A binder to this site on a putative acetyltransferase from Oceanobacillus had to satisfy two kinds of chemistry at once. Aromatic and aliphatic side chains offered surface that could be shielded from water, but among them lay charged and hydrogen-bonding groups, which are costly to bury without a partner. Every structure and every effect on binding described here was predicted by computation, and none was measured.

The target sequence was: MRIRIANPGDAAGIAKVHVDAWRTTYNGILPQEFLNRLDYGNRTNLWIENLKTDTIFVAVNTKEEIIGFATGGHKKSQGYNDFQGELYAIYILEEFQGMAIGKKLLNRIVEYLKTLQINSMLVLVLKENPAVQFYHAMGAQKIDSITITIAGEKVQEEVYGWNNLEILHK

The starting design, a minibinder of 78 residues, was: QNIISFEDLMQQVIDAGPDDLVLNGVVQIRDEKGNILTEDEALEEYLKWAKKNYEDFDEEEARKEFQELMNAVRFNRQ

Computed backbone of the complex, before any changes:
């Protein structure tokens, strides 16, 4: 396994991880109909557009298959003015979780943010998403909790933040 | 269906409410000329639309409704 910067040819591989990881992550949290309607083609189009403007890191296996990705940059979310950066997404295929790949991807995002002179970062995450445990283990602090409506269901979305990214520089 | 015009977005809100927006996977809103609308620009268009289309228009409530819509769009991007 190695981590590299994504190129435009990676859009479909990133989309596959995105759809597959959403299905495993949100199973039992979001409606099955919503998860069943996720579409690889539509998600590929999303990542084609994102690759034009965003920095994305991919984790690849020995066959150069994408098994995980992360993307982040300047804060896109409104509010939380003490934070300059944002982790937009981080996903790893379920069978590759628990292998420290998430920490390595997060560290590459932090390195990238430092090149932008950004030393703080937030991430939005559903309360029931197991990734909350990962962010806490990486030293993030809970900043806020809001109720949002997704597919007719009210769910809790939490904001986690790192005030000082120097704690992640390993 | 990941990219939607503002006009088509309003039609979906009328027909089915914001839940269909999430189910359809919308991540980007564009104007009639194809330009990407920022959240602030889309809010201004929504307020104009809501004022024209609701007899009992209340700006504070319209802003809250728009924020809920944008929360779903943002979630689709994550």
């Amino acid at each position: 396994m190695r981590i590299r910067i994504a190129n435009p040819g990676d859009a479909a591989g990133i989309a596959k991880v995105h759809v597959d990881a959403w299905r495993t992550t949100y199973n039992g949290i979001l409606p099955q109909e919503f998860l069943n309607r996720l579409d690889y083609g539509n998600r590929t189009n999303l990542w084609i557009e994102n690759l034009k403007t965003d920095t994305i890191f991919v984790a690849v296996n020995t066959k150069e298959e994408i098994i995980g990705f992360a993307t982040g940059g300047h804060k896109k979310s409104q509010g939380y003015n003490d934070f300059q950066g944002e982790l937009y997404a981080i996903y790893i295929l379920e069978e590759f979780q628990g292998m420290a790949i998430g920490k390595k991807l997060l560290n590459r995002i932090v390195e990238y943010l430092k090149t932008l002179q950004i030393n703080s970062m937030l991430v939005l995450v559903l309360k029931e998403n197991p990734a909350v445990q990962f962010y806490h283990a990486m030293g993030a602090q809970k900043i806020d909790s809001i109720t949002i409506t997704i597919a007719g269901e009210k769910v809790q979305e939490e904001v986690y933040g790192w005030n000082n990214l120097e704690i992640l520089h390993k | 269906q990941n990219i939607i015009s503002f006009e088509d977005l309003m039609q979906q809100v009328i027909d089915a409410g914001p839940d269909d927006l999430v189910l359809n996977g919308v991540v980007q809103i564009r104007d009639e000329k194809g330009n990407i609308l920022t959240e602030d620009e889309a809010l201004e268009e929504y307020l104009k639309w809501a004022k024209k289309n609701y007899e009992d228009f209340d700006e504070e409530e319209a802003r809250k409704e728009f924020q809920e819509l944008m929360n779903a769009v943002r979630f689709n991007r994550q």

In the starting model, the binder's fourth helix set Phe75 against the target's Trp22, Tyr26, Leu30, Leu126 and Ile150. Beside it, Arg74 formed a salt bridge with target Glu157, while the backbone of the terminal Gln78 hydrogen-bonded to target His18, Trp22 and Tyr91. From the binder's second helix, Val22 and Leu23 covered target Phe34. Each variant was made from, and compared with, the best design up to that point, called the parent sequence.

Tyrosine in place of the binder's Phe75 had a large negative predicted effect. The phenylalanine had rested in a mostly nonpolar pocket, whereas the variant could not be placed on the target with confidence. Tyrosine adds only a hydroxyl, so a reasonable inference is that the pocket offered this group too little room or no hydrogen-bonding partner.

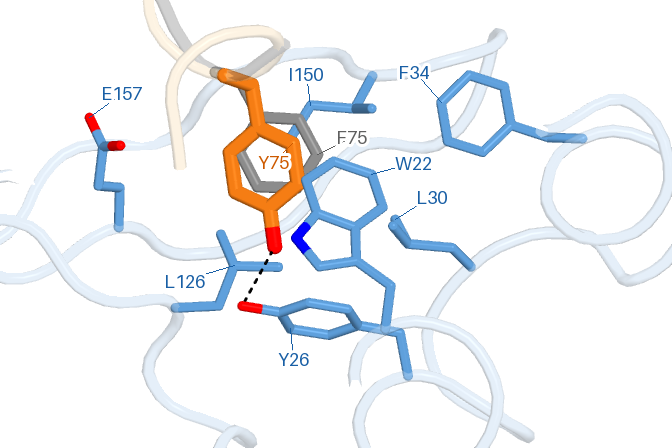
Tyrosine (orange) in place of binder Phe75 (gray), with target residues in blue, including Trp22, Tyr26, Leu30, Leu126 and Ile150. Only one of the repeated predictions is pictured each time, with dashes for its possible hydrogen bonds; the text follows the consensus of the predictions, so the two can differ.

Proline in place of Asp19, together with alanine in place of Phe75, gave a far poorer predicted binder. Asp19 had only grazed target Thr149, Ala151 and Gly152, and no reliable complex emerged for the variant. Alanine would leave most of the ring's space empty, and proline might disturb the second helix, but their effects could not be separated.

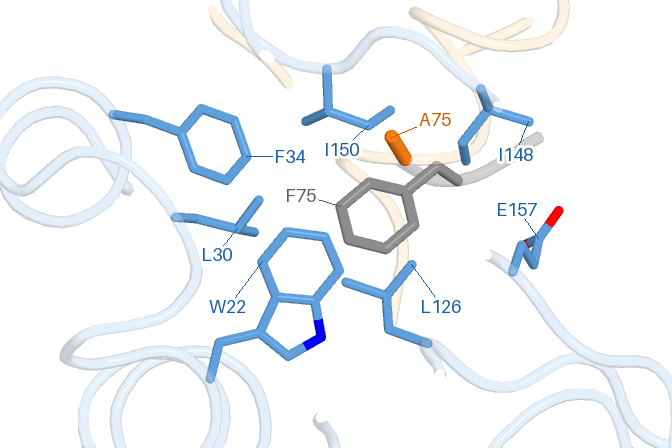
Alanine in place of Phe75, overlaid on the parent's pose near target Trp22, Leu30, Leu126 and Ile150.

With tryptophan in place of Phe75, the modelled interaction became much weaker. The binding geometry was again uncertain, leaving no new contacts to inspect. Like the tyrosine result, this suggested that aromatic character was not enough, and that the pocket was poorly suited to a larger side chain bearing a hydrogen-bond donor.

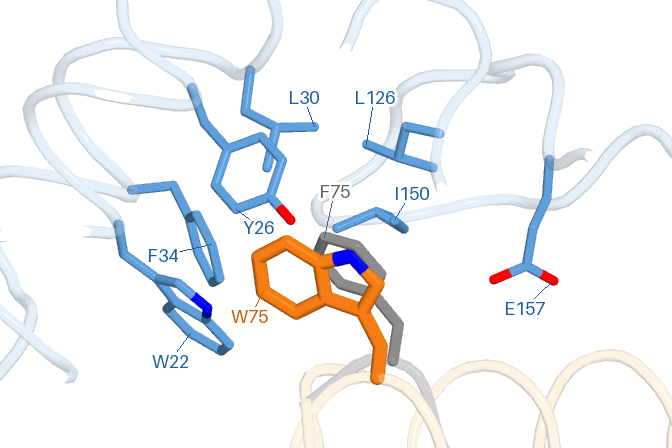
Tryptophan in place of Phe75, among target Trp22, Tyr26, Leu30, Leu126 and Ile150.

Proline in place of Asn2 and arginine in place of Gln78 were together predicted to be strongly beneficial. Asn2 had leaned on target Asn42, whereas proline lay against Asn45, Leu46 and Glu49, farther along that helix. Arg78 preserved the terminal backbone hydrogen bonds, and added contact with target Leu124 and a salt bridge to Glu157. Arginine suits such a spot, since its aliphatic stem can cover a leucine while its charged tip meets a carboxylate.

The binder also shifted as a whole. Its Asp20 gained a salt bridge to target Arg37, and its Val22 reached target Trp22 and made a backbone hydrogen bond to Arg43. In exchange, binder Arg74 lost its pairing with Glu157, and the backbone of binder Asn76 let go of Arg43. Neither change could be credited alone, and both entered the parent sequence.

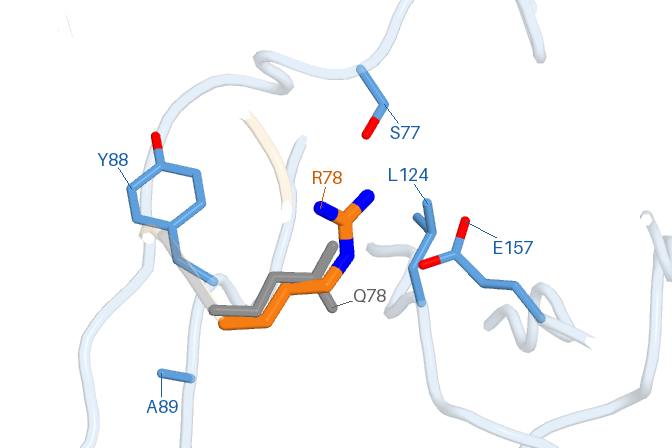
Arginine in place of Gln78, with target Ser77, Tyr88, Ala89, Leu124 and Glu157.

Glutamine in place of Glu39, combined with tyrosine in place of Asn71, was expected to hurt binding severely. Glu39 had scarcely reached the target's Gln78, while Asn71 had rested on target Ile148. A bulky ring at position 71 may have crowded that strand, although a double change with no dependable model left the cause open.

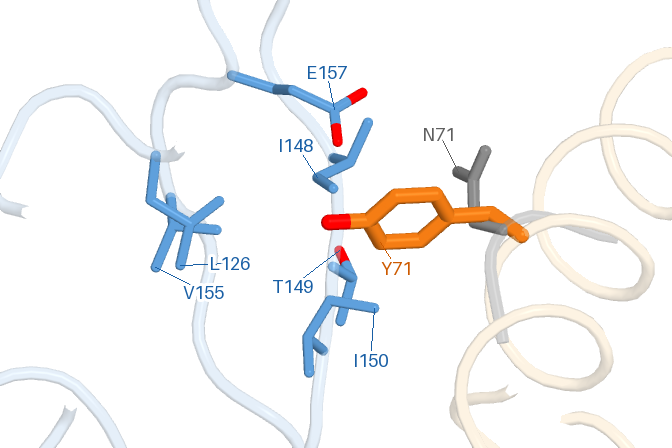
Tyrosine in place of Asn71, overlaid on the parent's pose beside target Ile148, Thr149 and Ile150.

A variant with arginine in place of Asp19, serine in place of Ala62 and glutamine in place of Arg78 was a much poorer predicted binder. Its position on the target was unresolved. Asp19 had touched target Ala151 and hydrogen-bonded to its backbone, and Ala62 had made no lasting contact. Glutamine could not maintain the salt bridge from position 78 to target Glu157, a plausible cost, but the charge reversal at position 19 might have mattered as well.

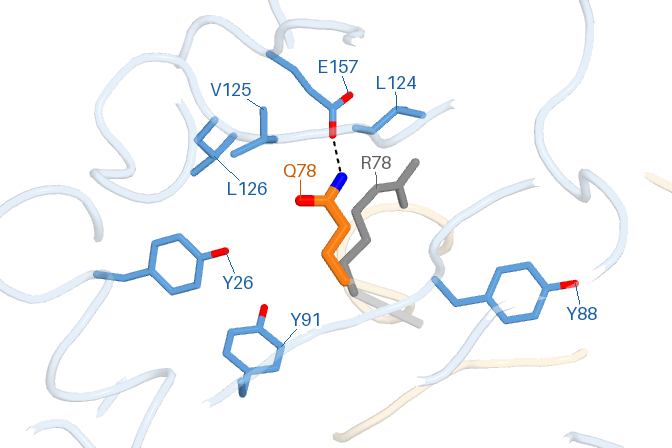
Glutamine in place of Arg78, near target Tyr88, Tyr91, Leu124 and Glu157.

Serine in place of Asn24 and isoleucine in place of Asn71 greatly weakened the modelled interaction. Asn24 had just brushed target Asn42, whereas serine lay against Phe34, and isoleucine kept the contact with target Ile148. The binder moved, bringing its Val22 onto target Ala151 and Gly152, while its Pro2 left Asn45, Leu46 and Glu49 for Asn42. The new contacts apparently did not repay the lost ones, whichever change caused the movement.

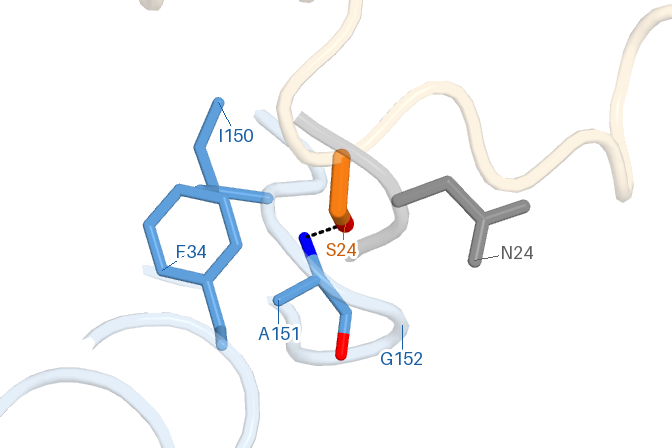
Serine in place of Asn24, with the parent overlaid on the variant's pose near target Phe34, Ile150, Ala151 and Gly152.

For glutamate in place of Asp20, aspartate in place of Asn71 and glutamine in place of Arg77, the joint predicted effect was positive. Glu20 maintained the salt bridge to target Arg37. Asp71 stayed on target Ile148 and added a hydrogen bond to the backbone of Thr149, a natural role for a short carboxylate beside a strand. Arg77 had only skimmed target Lys76, Tyr88 and Ala89, but glutamine hydrogen-bonded to Asn50.

Elsewhere, binder Glu68 met target Thr149 and binder Asn76 recovered its backbone bond to Arg43, while binder Ile3 lost touch with Glu49. Better polar pairing probably contributed, though no single change was isolated. All three were carried into the parent sequence.

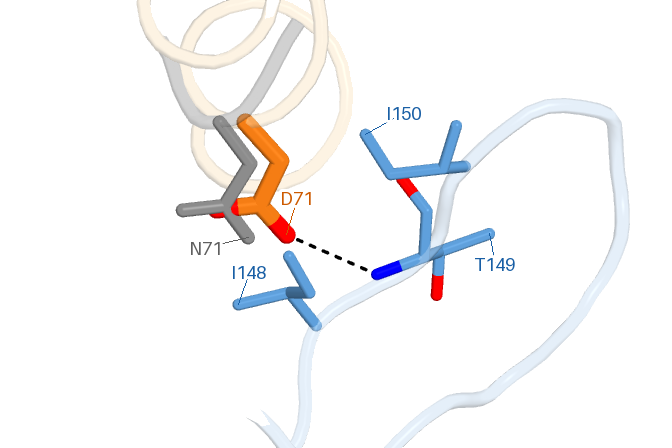
Aspartate in place of Asn71, beside target Ile148, Thr149 and Ile150.

Isoleucine in place of Gln12 gave a better predicted binder and was retained. Neither side chain at this position in the first helix touched the target consistently, so the contacts did not explain the gain.

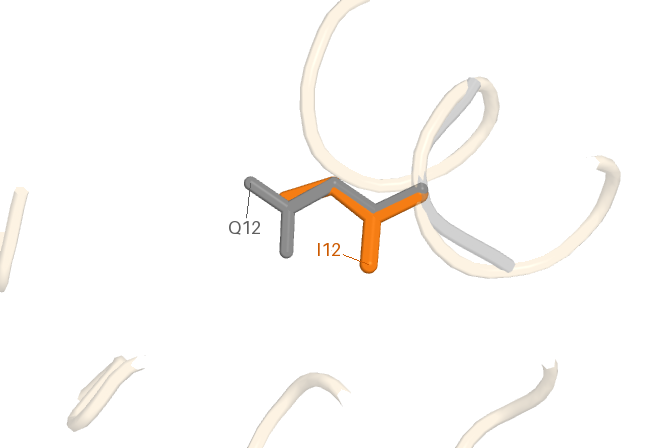
Isoleucine in place of Gln12, with no target residue near enough to be drawn.

Leucine in place of Phe75, paired with tyrosine in place of Gln77, was predicted to be highly deleterious. No trustworthy arrangement of the complex was found. Leucine is hydrophobic but lacks the flat face that phenylalanine had presented to the pocket, and tyrosine may have forfeited the hydrogen bond to target Asn50. Either could have been responsible.

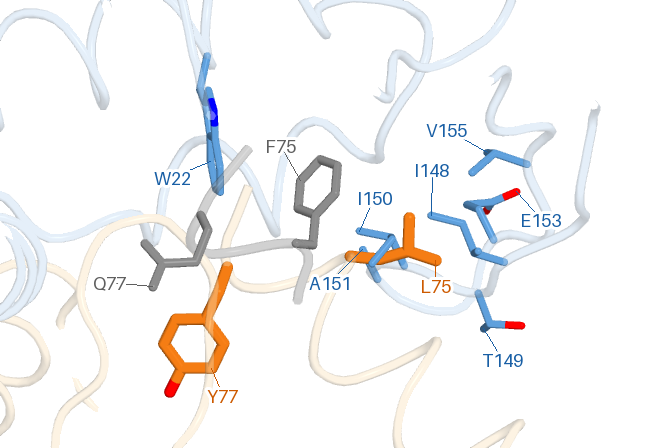
Leucine in place of Phe75 and tyrosine in place of Gln77, overlaid on the parent's pose with target Trp22, Ile148, Thr149 and Ile150.

Arginine in place of Asn24 was expected to help, and it joined the parent sequence. Both residues made only glancing contact from the second helix to target Asn42, and no new salt bridge or hydrogen bond accounted for the improvement.

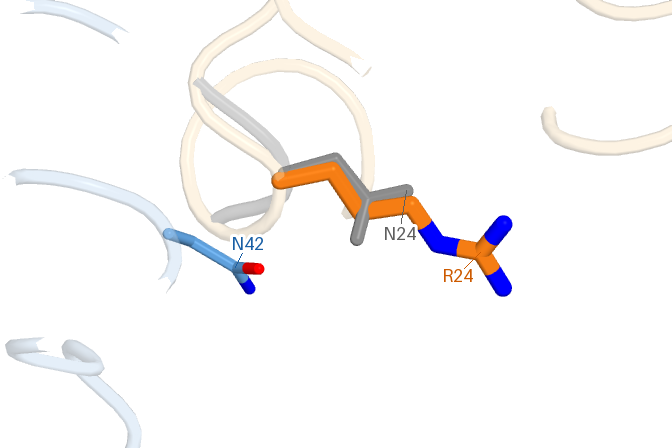
Arginine in place of Asn24, near target Asn42.

With leucine in place of Pro2, the predicted effect was strongly negative. Leucine lay against the same target residues, Asn45, Leu46 and Glu49, so no lost partner explained the result. Proline restricts its own backbone, and it may have held the binder's amino-terminal loop in a useful shape that the more flexible leucine, like the original asparagine, did not enforce.

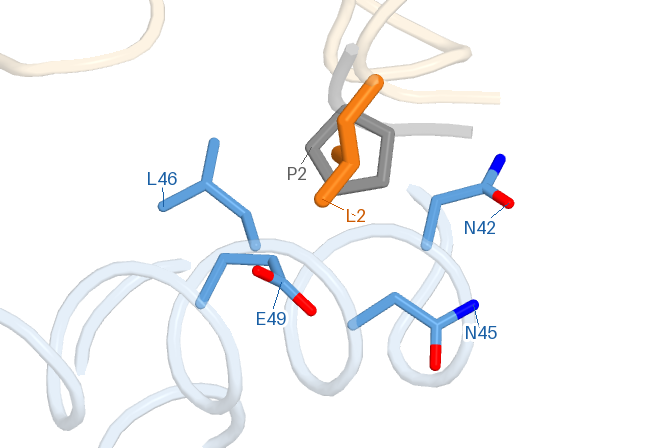
Leucine in place of Pro2, with target Asn42, Asn45, Leu46 and Glu49.

Glutamate in place of Lys64 was predicted to be neutral and was not kept. Although the position belonged to the same helix as Phe75, neither residue engaged the target steadily, which probably explained the indifference to a reversal of charge.

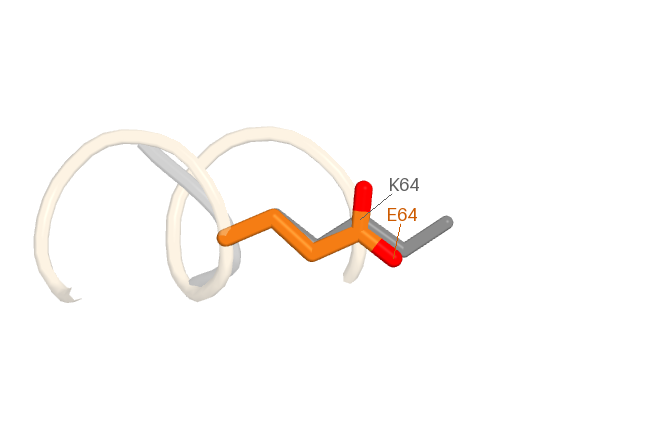
Glutamate in place of Lys64, with no target residue close enough to show.

Alanine in place of Lys48 left the modelled interaction about as strong as before, and the parent sequence stood. This position in the third helix had no persistent partner on the target, with either the long charged side chain or the methyl group.

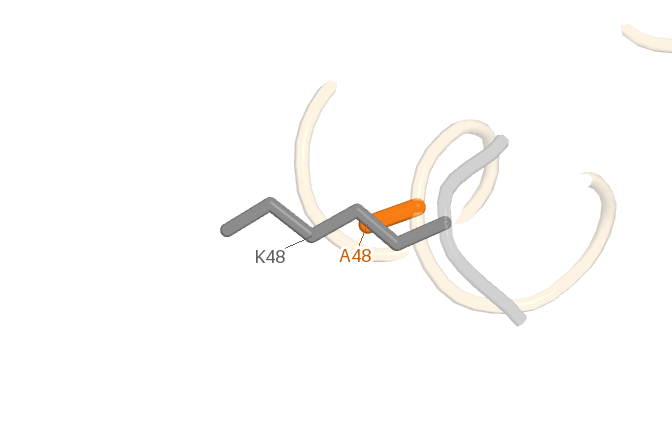
Alanine in place of Lys48, with no target residue in the vicinity.

Glutamate in place of Asp15 was expected neither to help nor to hurt appreciably. The change preserved the charge at a first-helix position that stayed clear of regular contact with the target, and it was not carried forward.

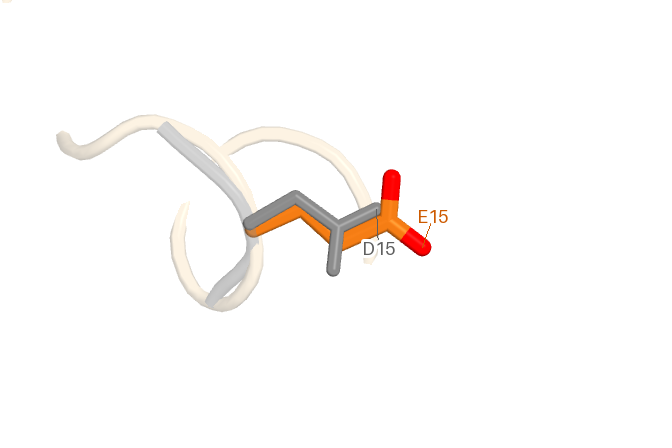
Glutamate in place of Asp15, with the target too distant to be drawn.

Phenylalanine in place of Ala42 had essentially no predicted effect. Neither residue settled against the target from its place in the third helix. Binder Asp19 did gain a hydrogen bond to the backbone of target Gly152, but this brought no evident advantage, and alanine remained.

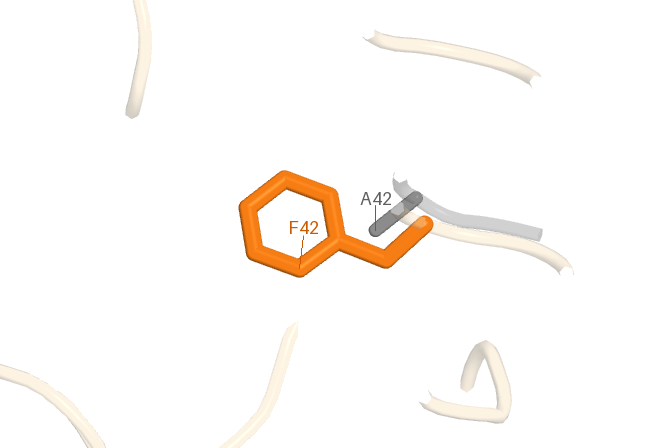
Phenylalanine in place of Ala42, with no target residue nearby.

Glutamate in place of Asp19 gave a comparable predicted binder, so the parent sequence was unchanged. The longer side chain still lay on target Phe34 and Ala151 but lost the hydrogen bond to the Ala151 backbone. That bond seemed to be worth little, as is common where water can substitute for a partner.

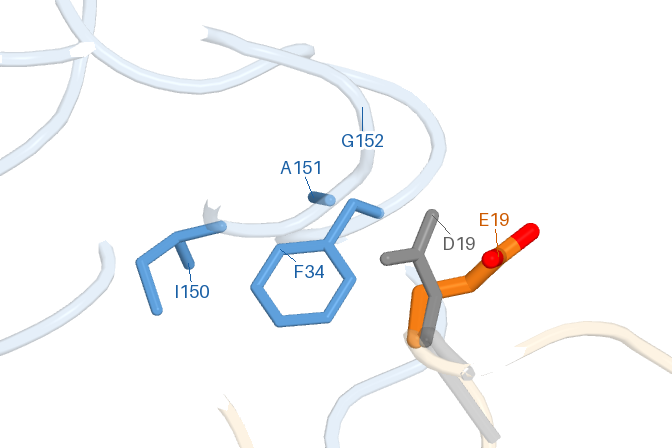
Glutamate in place of Asp19, near target Phe34, Ile150, Ala151 and Gly152.

The best design overall carried Pro2, Ile12, Glu20, Arg24, Asp71, Gln77 and Arg78. It was a far better predicted binder than the starting design, and its interface was modelled with confidence.

Its sequence was: QPIISFEDLMQIVIDAGPDELVLRGVVQIRDEKGNILTEDEALEEYLKWAKKNYEDFDEEEARKEFQELMDAVRFNQR

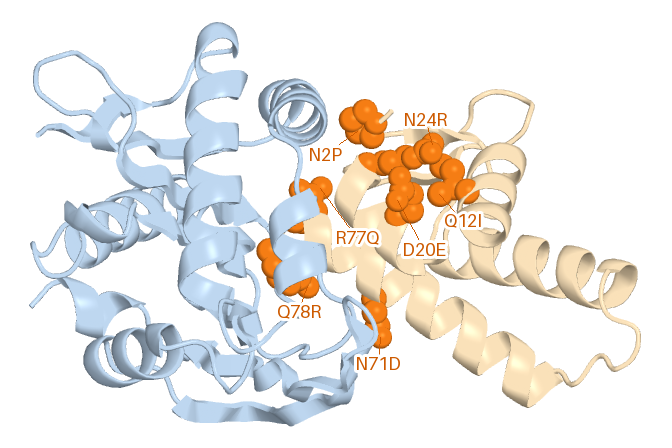
The whole final complex, with the target in pale blue, the binder in pale orange and the side chains that differ from the start as orange spheres.

The predictions favored a binder that placed phenylalanine at position 75, in the pocket formed by target Trp22, Tyr26, Leu30, Leu126 and Ile150, and proline at position 2, against the target helix bearing Asn45, Leu46 and Glu49. Binder Val22 and Leu23 supplied nonpolar cover for target Phe34, though they were never varied. Around these contacts, the favored designs matched polar groups on binder and target: Arg78 with Glu157, an acid at position 20 with Arg37, Asp71 with the Thr149 backbone, and Gln77 with Asn50. Those preferences came from combined changes and were individually less certain. The backbone at position 78 bonded to target His18, Trp22 and Tyr91, and binder Ile12 and Arg24 were favored for reasons the contacts did not reveal.

The clearest things to avoid, by these predictions, were tyrosine or tryptophan at position 75 and leucine at position 2. Alanine or leucine at 75, tyrosine or isoleucine at 71, and a return to glutamine at 78 were also disfavored, though only in company with other changes. The changes tried at positions 15, 42, 48 and 64, which lacked steady contact with the target, were tolerated but offered no predicted gain.